The target is an NYN domain-containing protein from Nitrospirota.

Target sequence: MSLIIIDGYNLIGIQHGDLQKERSALIDRLAAYRKAKGHDITLVFDGWKSGGQKDMTEGIAGIRVIYSRLGDRADLVIKRMISGDKKDWIVITSDRDIMAHAWASGSVPVRSEVFERCLHSAEGSGGGDDAASEEDEEPAHKGSAHTLSRKDKALQRVLRKL

Starting minibinder sequence: QQEEEEYSPEELEQQLKYVEEQIKKFEEEYNRPGGPKKYRDWLKLKIKRFKELREKVKKRLKKAKQ

Predicted structure:
Amino acid sequence: MSLIIIDGYNLIGIQHGDLQKERSALIDRLAAYRKAKGHDITLVFDGWKSGGQKDMTEGIAGIRVIYSRLGDRADLVIKRMISGDKKDWIVITSDRDIMAHAWASGSVPVRSEVFERCLHSAEGSGGGDDAASEEDEEPAHKGSAHTLSRKDKALQRVLRKL
Amino acid sequence: QQEEEEYSPEELEQQLKYVEEQIKKFEEEYNRPGGPKKYRDWLKLKIKRFKELREKVKKRLKKAKQ
């Protein structure tokens, strides 16, 4: 139901000692998450193999995987997609510039560590699927109360869907 | 059943550059004051893990150049 776009290198592990295998392991985790939650998931990586002249998009296990062309970083691809499609994205990133761009584009950014907890919860730690993930919300210092309330409400709505 | 990926030295150098850039980005974020403890712990773990990956890539690059 929700449209999720992910900065993939925020979430990769090091289980296999090989960057390509770490990408594959992440794709497997996200495929299981998609089966459990039914979200539309796009995963973006930098293209670092030689010979890449254009962005590459492929479907793997129901996940849309995008590799940026050489010379482009994953953040450019993400910004282009969330600005161009006029859709409400949930943007998974820990990059402050991408988060600011998401808010400016009407999308909702979620920090990568928050989403990683959602992945872990969905992977079935046995019977530990309590719907109430404790979210650490940093208390915002005083700003515009209306502005903070709107972003807080949007984030809370998104977190309930994840 | 593991299949070891064969990378050229050029591909391994690109991987190393990428990993070092990610370490730098995470360290810059970690060194900013403030933030929730869970986020700071997550950053610390990411830095540690990426530094471990960096060393593995360096080892593979050294072998590929021999």

All structures and binding effects described here come from computational prediction rather than measurement.

The binder mutant Glu3Trp+Lys56Gln is predicted to be neutral. In helix 1, Trp3 loses the backbone hydrogen bond that Glu3 makes to target Lys21, and in helix 3, Gln56 only grazes target Gly17, where the lysine rested. These contacts may matter little, or a new salt bridge from binder Lys46 to target Glu116 may offset their loss. The starting design remains the baseline.

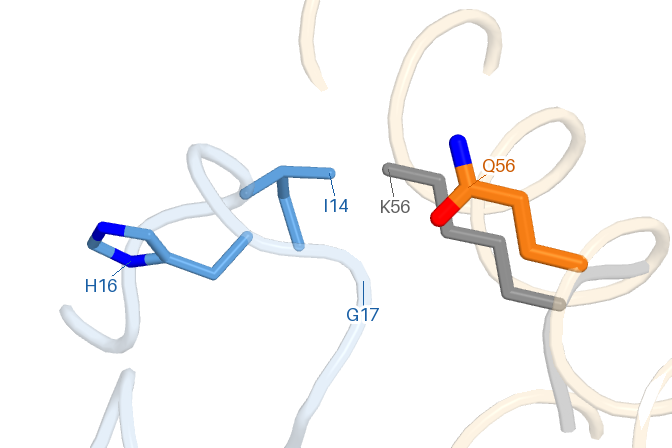
Lys56Gln near target Ile14, His16 and Gly17, with the old side chain gray, the new one orange and target residues blue. These views use one predicted model apiece and draw its polar contacts as dashes; the text follows the consensus of the predictions, so the two can differ.

Gln22Tyr+Lys38Arg is predicted to be beneficial. Gln22, in helix 2, has no steady partner, whereas tyrosine lies against target Tyr9 and hydrogen-bonds to target Asp46, using both its ring and its hydroxyl. In helix 3, Arg38 stays near the like-charged target Arg117 but also reaches target Glu135 and Asp136, an acidic stretch that suits arginine. Either mutation could account for the gain, and both enter the baseline.

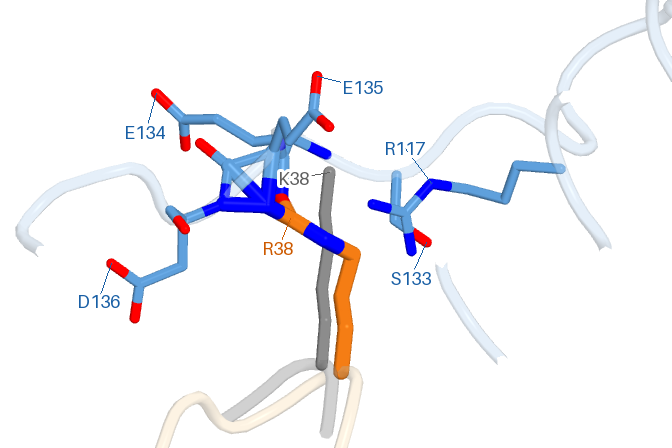
Lys38Arg beside target Arg117 and the stretch from Ser133 to Asp136.

For Tyr39Trp+Phe50Tyr, both in helix 3, the prediction is neutral. Trp39 keeps the tyrosine's contacts with target Ser94, Arg111 and Glu113 and adds Met99. Tyr50 stays on target Ile12 and hydrogen-bonds to the backbone of target Tyr9, but leaves Ile14. Binder Tyr22 also loses its hydrogen bond, so gains and losses may cancel. Neither mutation is kept.

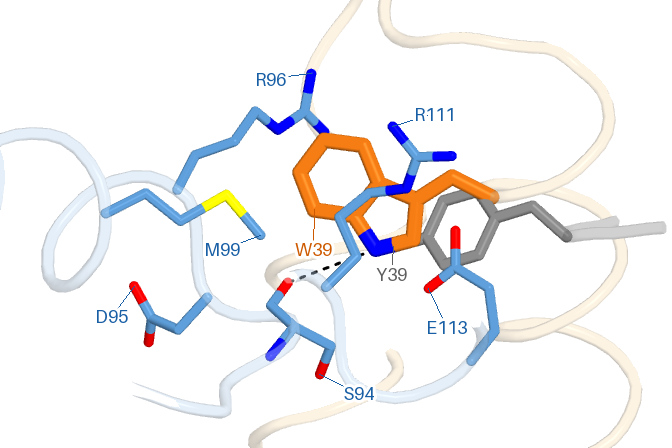
Tyr39Trp among target Ser94, Met99, Arg111 and Glu113.

Gln14Leu+Phe26Val, in helix 2, comes out as deleterious in the prediction. Leu14 retains the contact with target Trp48 and adds target Leu70, a reasonable hydrophobic match. Val26, however, loses the phenylalanine's light touch on target Tyr9 and Asn10. Binder Tyr39 and Trp42 also leave target Ser94, and Tyr22 loses its hydrogen bond, suggesting that the smaller residue at 26 may unsettle its surroundings.

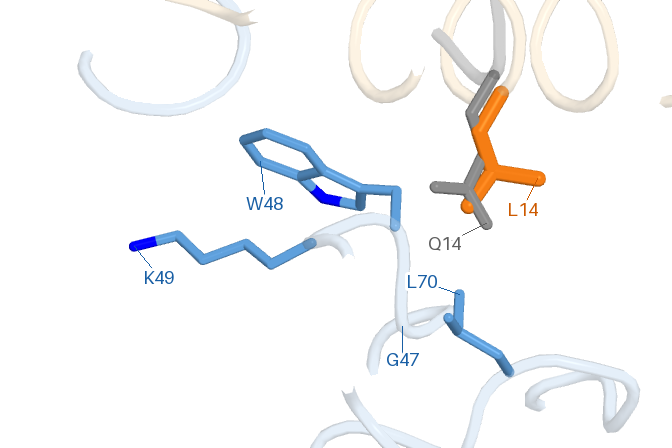
Gln14Leu near target Trp48 and Leu70.

Tyr22Gly+Arg32His+Phe50Leu is predicted to be strongly deleterious. The mutant cannot be placed reliably on the target, so only the old contacts offer clues. Glycine removes the ring that meets target Tyr9 and tends to weaken helices, histidine shortens the loop residue lying along target Arg96, and leucine offers less surface to target Ile12 and Ile14. Any of these could contribute.

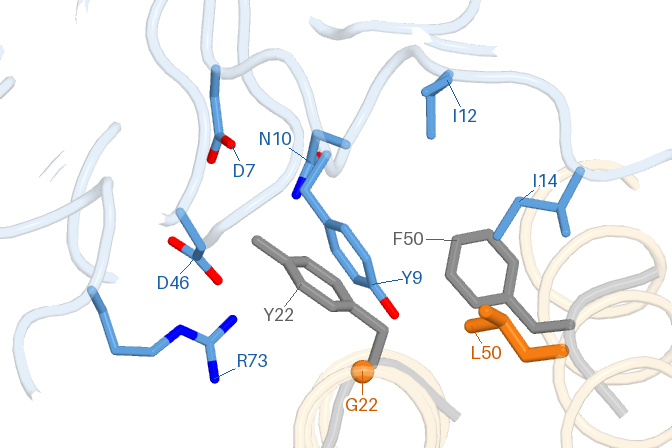
Tyr22Gly and Phe50Leu with target Tyr9, Ile12, Ile14 and Asp46.

A neutral result is predicted for Glu11His+Pro36His+Lys56Thr. His11, in helix 2, turns a marginal contact into a hydrogen bond to the backbone of target Trp48 and also meets Leu70. Meanwhile, loop residue 36 loses target Asp136, and Thr56 scarcely reaches target Gly17. The exchange appears roughly even, and the baseline stands.

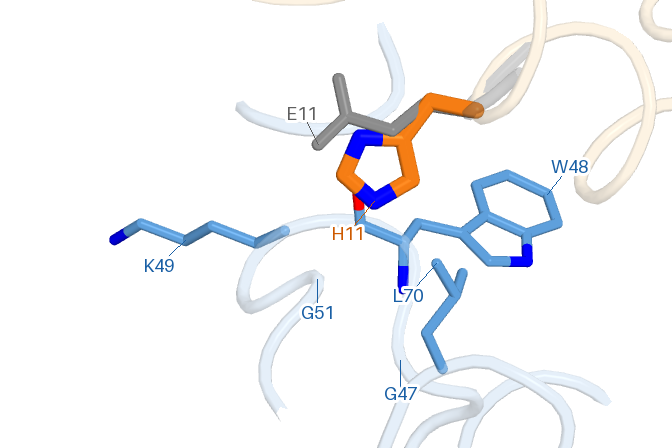
Glu11His near target Trp48 and Leu70, with the old binder overlaid on the new pose.

The double charge reversal Glu29Lys+Arg38Glu is predicted to be deleterious. Lys29, in helix 2, gives up a salt bridge to target Arg96 and touches target Asp95 instead. Glu38 loses its hold on target Glu135 and Asp136, which would be expected to repel it. The binder shifts, and its Gln15 and Tyr18 leave target Trp48. The original charges appear to fit these sites better.

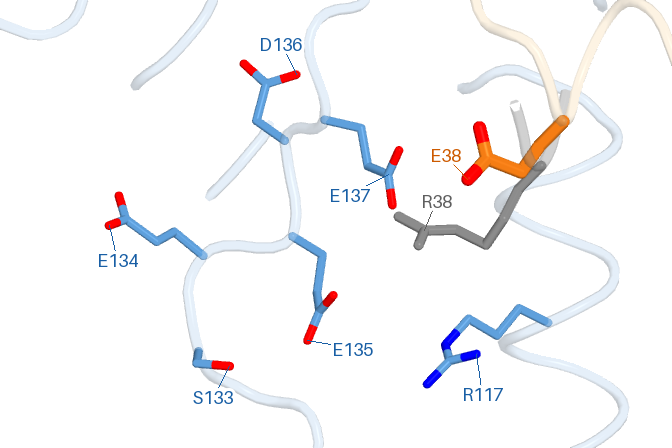
Arg38Glu near target Arg117, Glu134, Glu135 and Asp136.

With Glu4Tyr+Arg32Gln+Trp42Tyr, the predicted effect is deleterious, and the binding mode becomes uncertain. In the baseline, Glu4 is peripheral and Arg32 lies along target Arg96. Trp42, in helix 3, spreads across target Asn10, Ser94, Ser112 and Glu113 and hydrogen-bonds to Glu116. A smaller ring with a differently placed donor may not reproduce that fit, although this mutant does not isolate it.

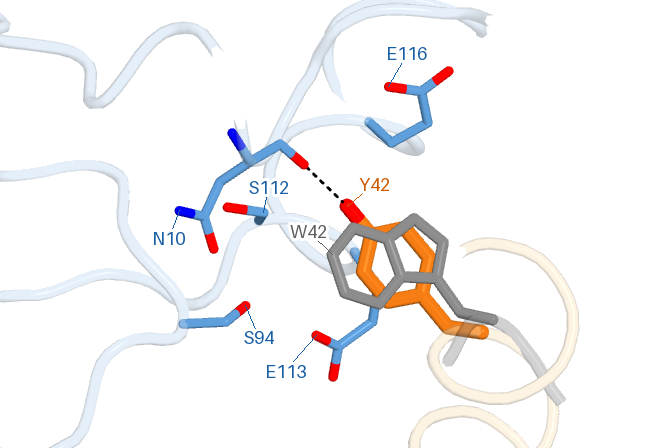
Trp42Tyr among target Asn10, Ser94, Ser112, Glu113 and Glu116.

Phe50Lys+Leu53Ile+Arg60Leu, all in helix 3, is predicted to be severely deleterious, and no trustworthy complex emerges. Lys50 brings a charge to the site facing target Ile12 and Ile14. Isoleucine changes the branching of a side chain that fits against target Ile14, Gly17 and Leu19, and Leu60 cannot form the arginine's salt bridge with target Asp18.

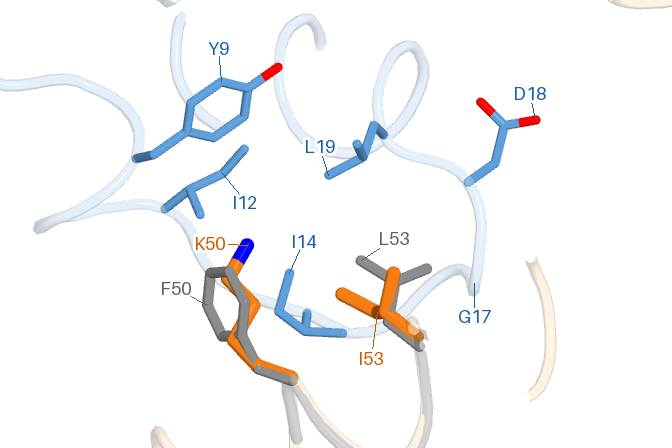
Leu53Ile and Phe50Lys near target Ile12, Ile14, Gly17 and Leu19, with the mutant overlaid on the baseline pose.

The prediction for Glu5Lys+Phe50Lys is strongly deleterious, again without a dependable placement. Glu5, in helix 1, touches only target Gln20 in the baseline. The mutation shared with the previous mutant is the likelier cause, since burying lysine against isoleucines strips water from its charge without supplying a partner.

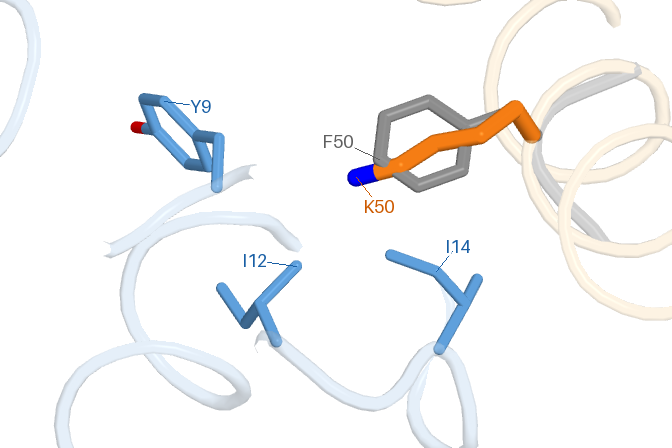
Phe50Lys near target Tyr9, Ile12 and Ile14, with the mutant overlaid on the baseline pose.

Tyr22Asn+Lys37Gln+Arg38Leu is computed to be deleterious and leaves the binder's position in doubt. Lys37 has no steady target contact to lose. Asn22 lacks the ring that meets target Tyr9, and Leu38 offers no positive charge to target Glu135 and Asp136. The mutant alters both positions behind the earlier gain, so their effects cannot be separated.

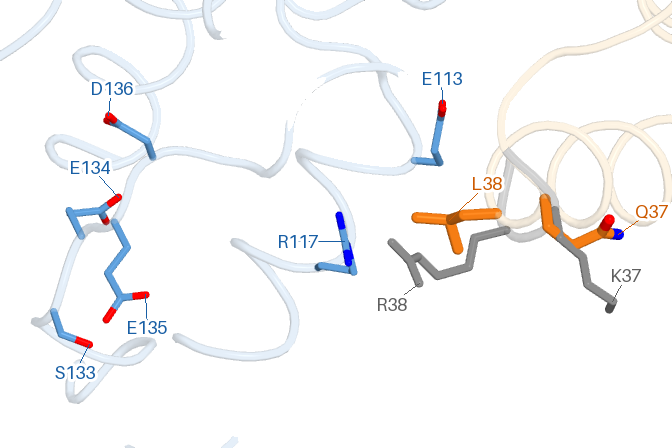
Arg38Leu and Lys37Gln near target Arg117, Glu135 and Asp136.

For Tyr18Ala+Tyr22Leu+Phe26Tyr, a large deleterious effect is predicted, with no reliable model of the complex. These positions occupy successive turns of helix 2. Alanine removes most of the side chain that covers target Asp46 and Trp48, Leu22 cannot hydrogen-bond to target Asp46, and Tyr26 adds a hydroxyl near target Tyr9 and Asn10. Together they may take too much from this face of the helix.

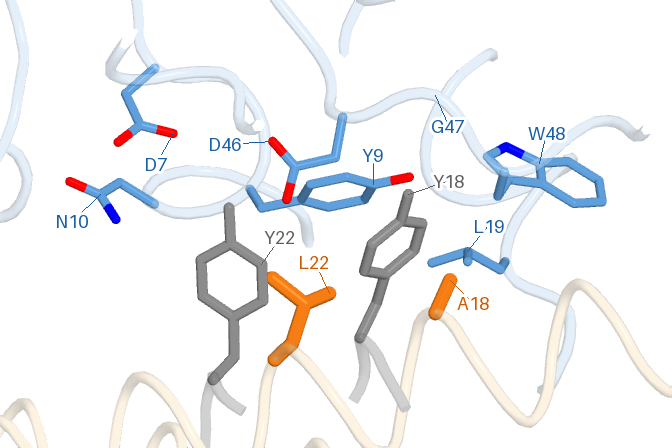
Tyr22Leu and Tyr18Ala with target Tyr9, Asp46 and Trp48.

Glu5Asp+Phe50Trp is predicted to be strongly beneficial. Trp50 keeps the contacts with target Ile12 and Ile14 and extends to target Tyr9, covering more of this hydrophobic patch. Asp5 trades a contact with target Gln20 for proximity to the like-charged target Asp18, which also loses its salt bridge to binder Arg60. Since those changes look unfavorable, the larger ring is the more plausible source of the gain. This mutant becomes the baseline.

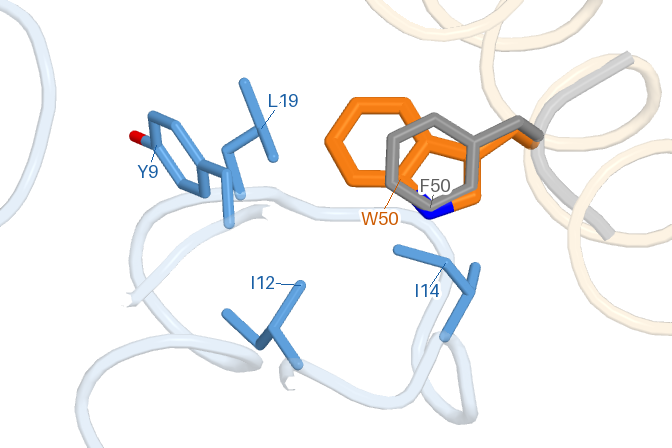
Phe50Trp beside target Tyr9, Ile12, Ile14 and Leu19.

Glu29Gln+Arg32Tyr is deleterious according to the prediction. Both new residues still touch target Arg96, but Gln29 replaces the salt bridge with a hydrogen bond to its backbone. Tyr32 removes a positive charge from beside that arginine, which might be expected to help. That the pair still fares worse suggests, as with Glu29Lys, that the acid at 29 is useful.

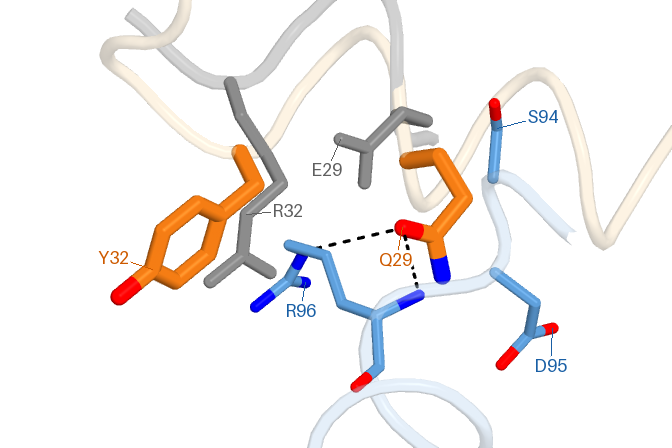
Glu29Gln and Arg32Tyr near target Ser94, Asp95 and Arg96.

A beneficial effect is predicted for Tyr18Leu+Glu21Asp+Pro36Ser. In helix 2, Leu18 keeps the contact with target Asp46 and adds target Tyr9, while Asp21 preserves the salt bridge to target Arg73 with a shorter side chain. Loop residue 36 stays at the fringe. Leucine may fit better against the target's aromatic ring, but the modest contact changes do not settle the cause. All three mutations are carried forward.

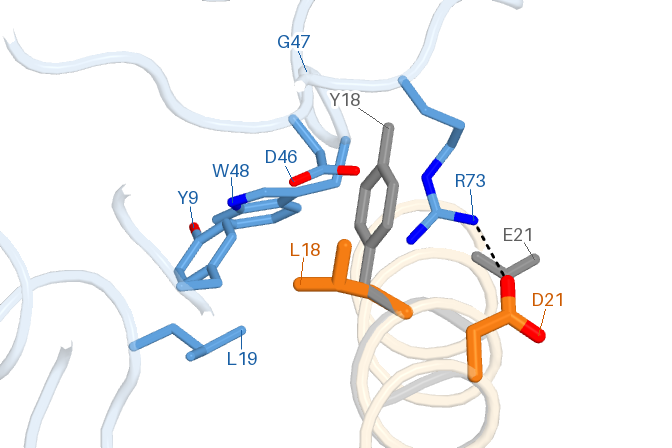
Tyr18Leu and Glu21Asp with target Tyr9, Asp46, Trp48 and Arg73.

Gln14Lys+Leu53Tyr is predicted to be deleterious. Lys14 rests on target Trp48 as the glutamine does. Tyr53 keeps the contacts with target Ile14, Gly17 and Leu19, and adds target Asp18 and a hydrogen bond to the Leu19 backbone. The contacts do not explain the decline, and a longer list of them need not mean a better fit.

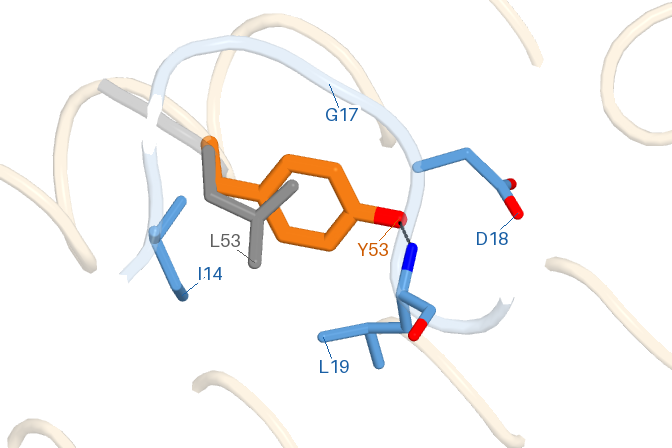
Leu53Tyr among target Ile14, Gly17, Asp18 and Leu19.

The modelled effect of Tyr22Gln+Ser36Pro+Tyr39Trp is deleterious. Gln22 still meets target Tyr9 but loses Asp46, Pro36 remains marginal, and Trp39 adds target Arg96. Elsewhere, binder Glu11 and Gln14 leave target Trp48, and binder Glu29 approaches the like-charged target Asp95. These scattered changes may outweigh the extra contact from the larger ring.

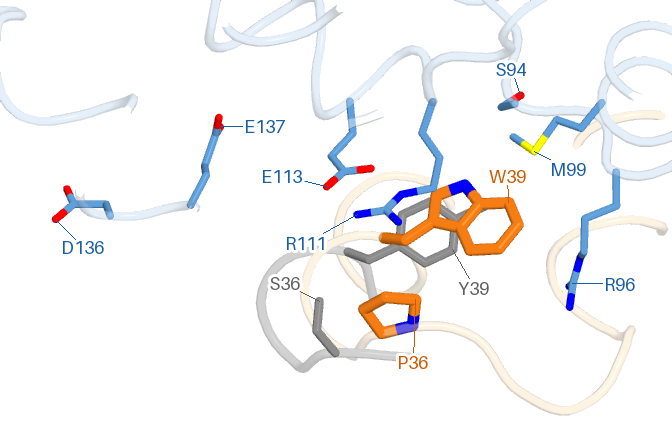
Tyr39Trp and Ser36Pro near target Ser94, Arg96, Arg111 and Glu113.

Glu3Ala+Tyr22Asn is predicted to be neutral. Ala3 loses a salt bridge to target Lys21, while Asn22 loses target Asp46 and only brushes Tyr9. The contacts do not show why this costs so little. Tyr22 is apparently dispensable in this baseline, which cautions against blaming earlier declines on position 22 alone. The mutations are not adopted.

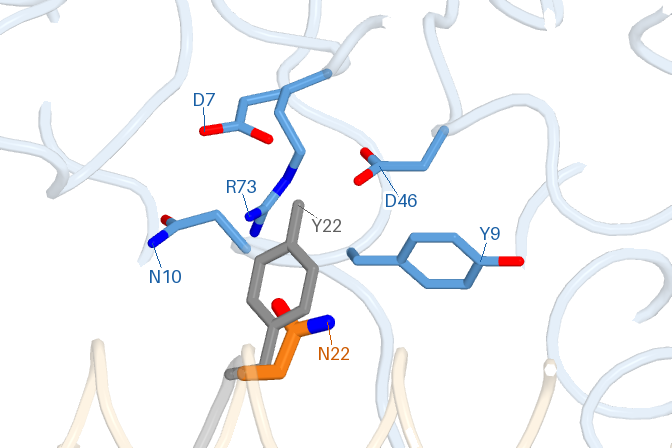
Tyr22Asn near target Tyr9 and Asp46.

For Gly35Ala+Trp50Phe, the prediction is deleterious. Ala35 loses the backbone hydrogen bond that the loop glycine makes to target Glu138. Phe50 touches target Ile12 and Ile14 but no longer Tyr9, and binder Trp42 and Lys46 lose their packing and salt bridge, respectively, with target Glu116. This fits a preference for tryptophan at 50, though the loop mutation may contribute.

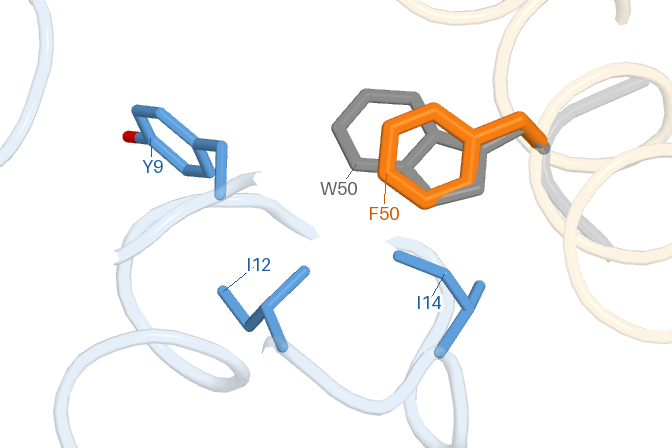
Trp50Phe beside target Tyr9, Ile12 and Ile14.

The best design is therefore the baseline carrying Glu5Asp+Tyr18Leu+Glu21Asp+Gln22Tyr+Pro36Ser+Lys38Arg+Phe50Trp. It is predicted to be much better than the start, and its interface is modelled with confidence.

Final minibinder sequence: QQEEDEYSPEELEQQLKLVEDYIKKFEEEYNRPGGSKRYRDWLKLKIKRWKELREKVKKRLKKAKQ

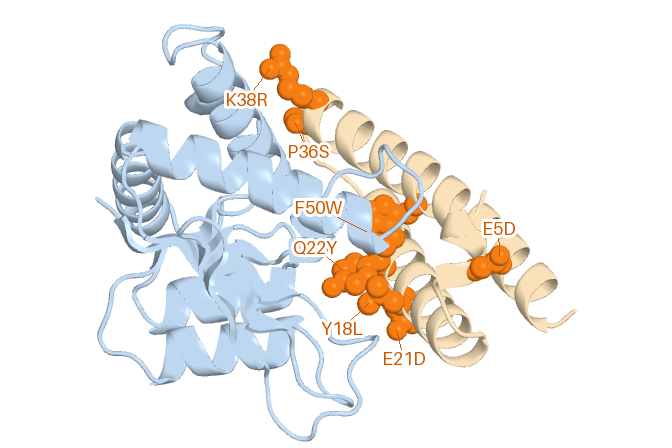
The whole final complex, with the target pale blue, the binder pale orange and side chains that differ from the start as orange spheres.

Against this target, the predictions favor hydrophobic coverage of its Tyr9, Ile14 and Leu19. The best-supported choice is a large aromatic at binder position 50, preferably tryptophan, accompanied by leucines at 18 and 53. Binder Trp42 and Tyr39 cover the area around target Ser94 and Glu113, and Lys46 bonds to the target's backbone at Leu11 and Ile12 and pairs with its Glu116. Tyrosine suits binder position 22 but appears replaceable.

Around this core, the predictions favor complementary charges: acids at binder positions 21 and 29 for target Arg73 and Arg96, and arginine at 38 for the acidic stretch around target Glu134. Binder positions 3 and 56 seem tolerant. The changes to avoid, all judged from combined mutations, are lysine or leucine at 50, a smaller ring at 42, loss of the charges at 29 and 38, replacement of Leu53 or Gly35, and trimming 18 and 22 together.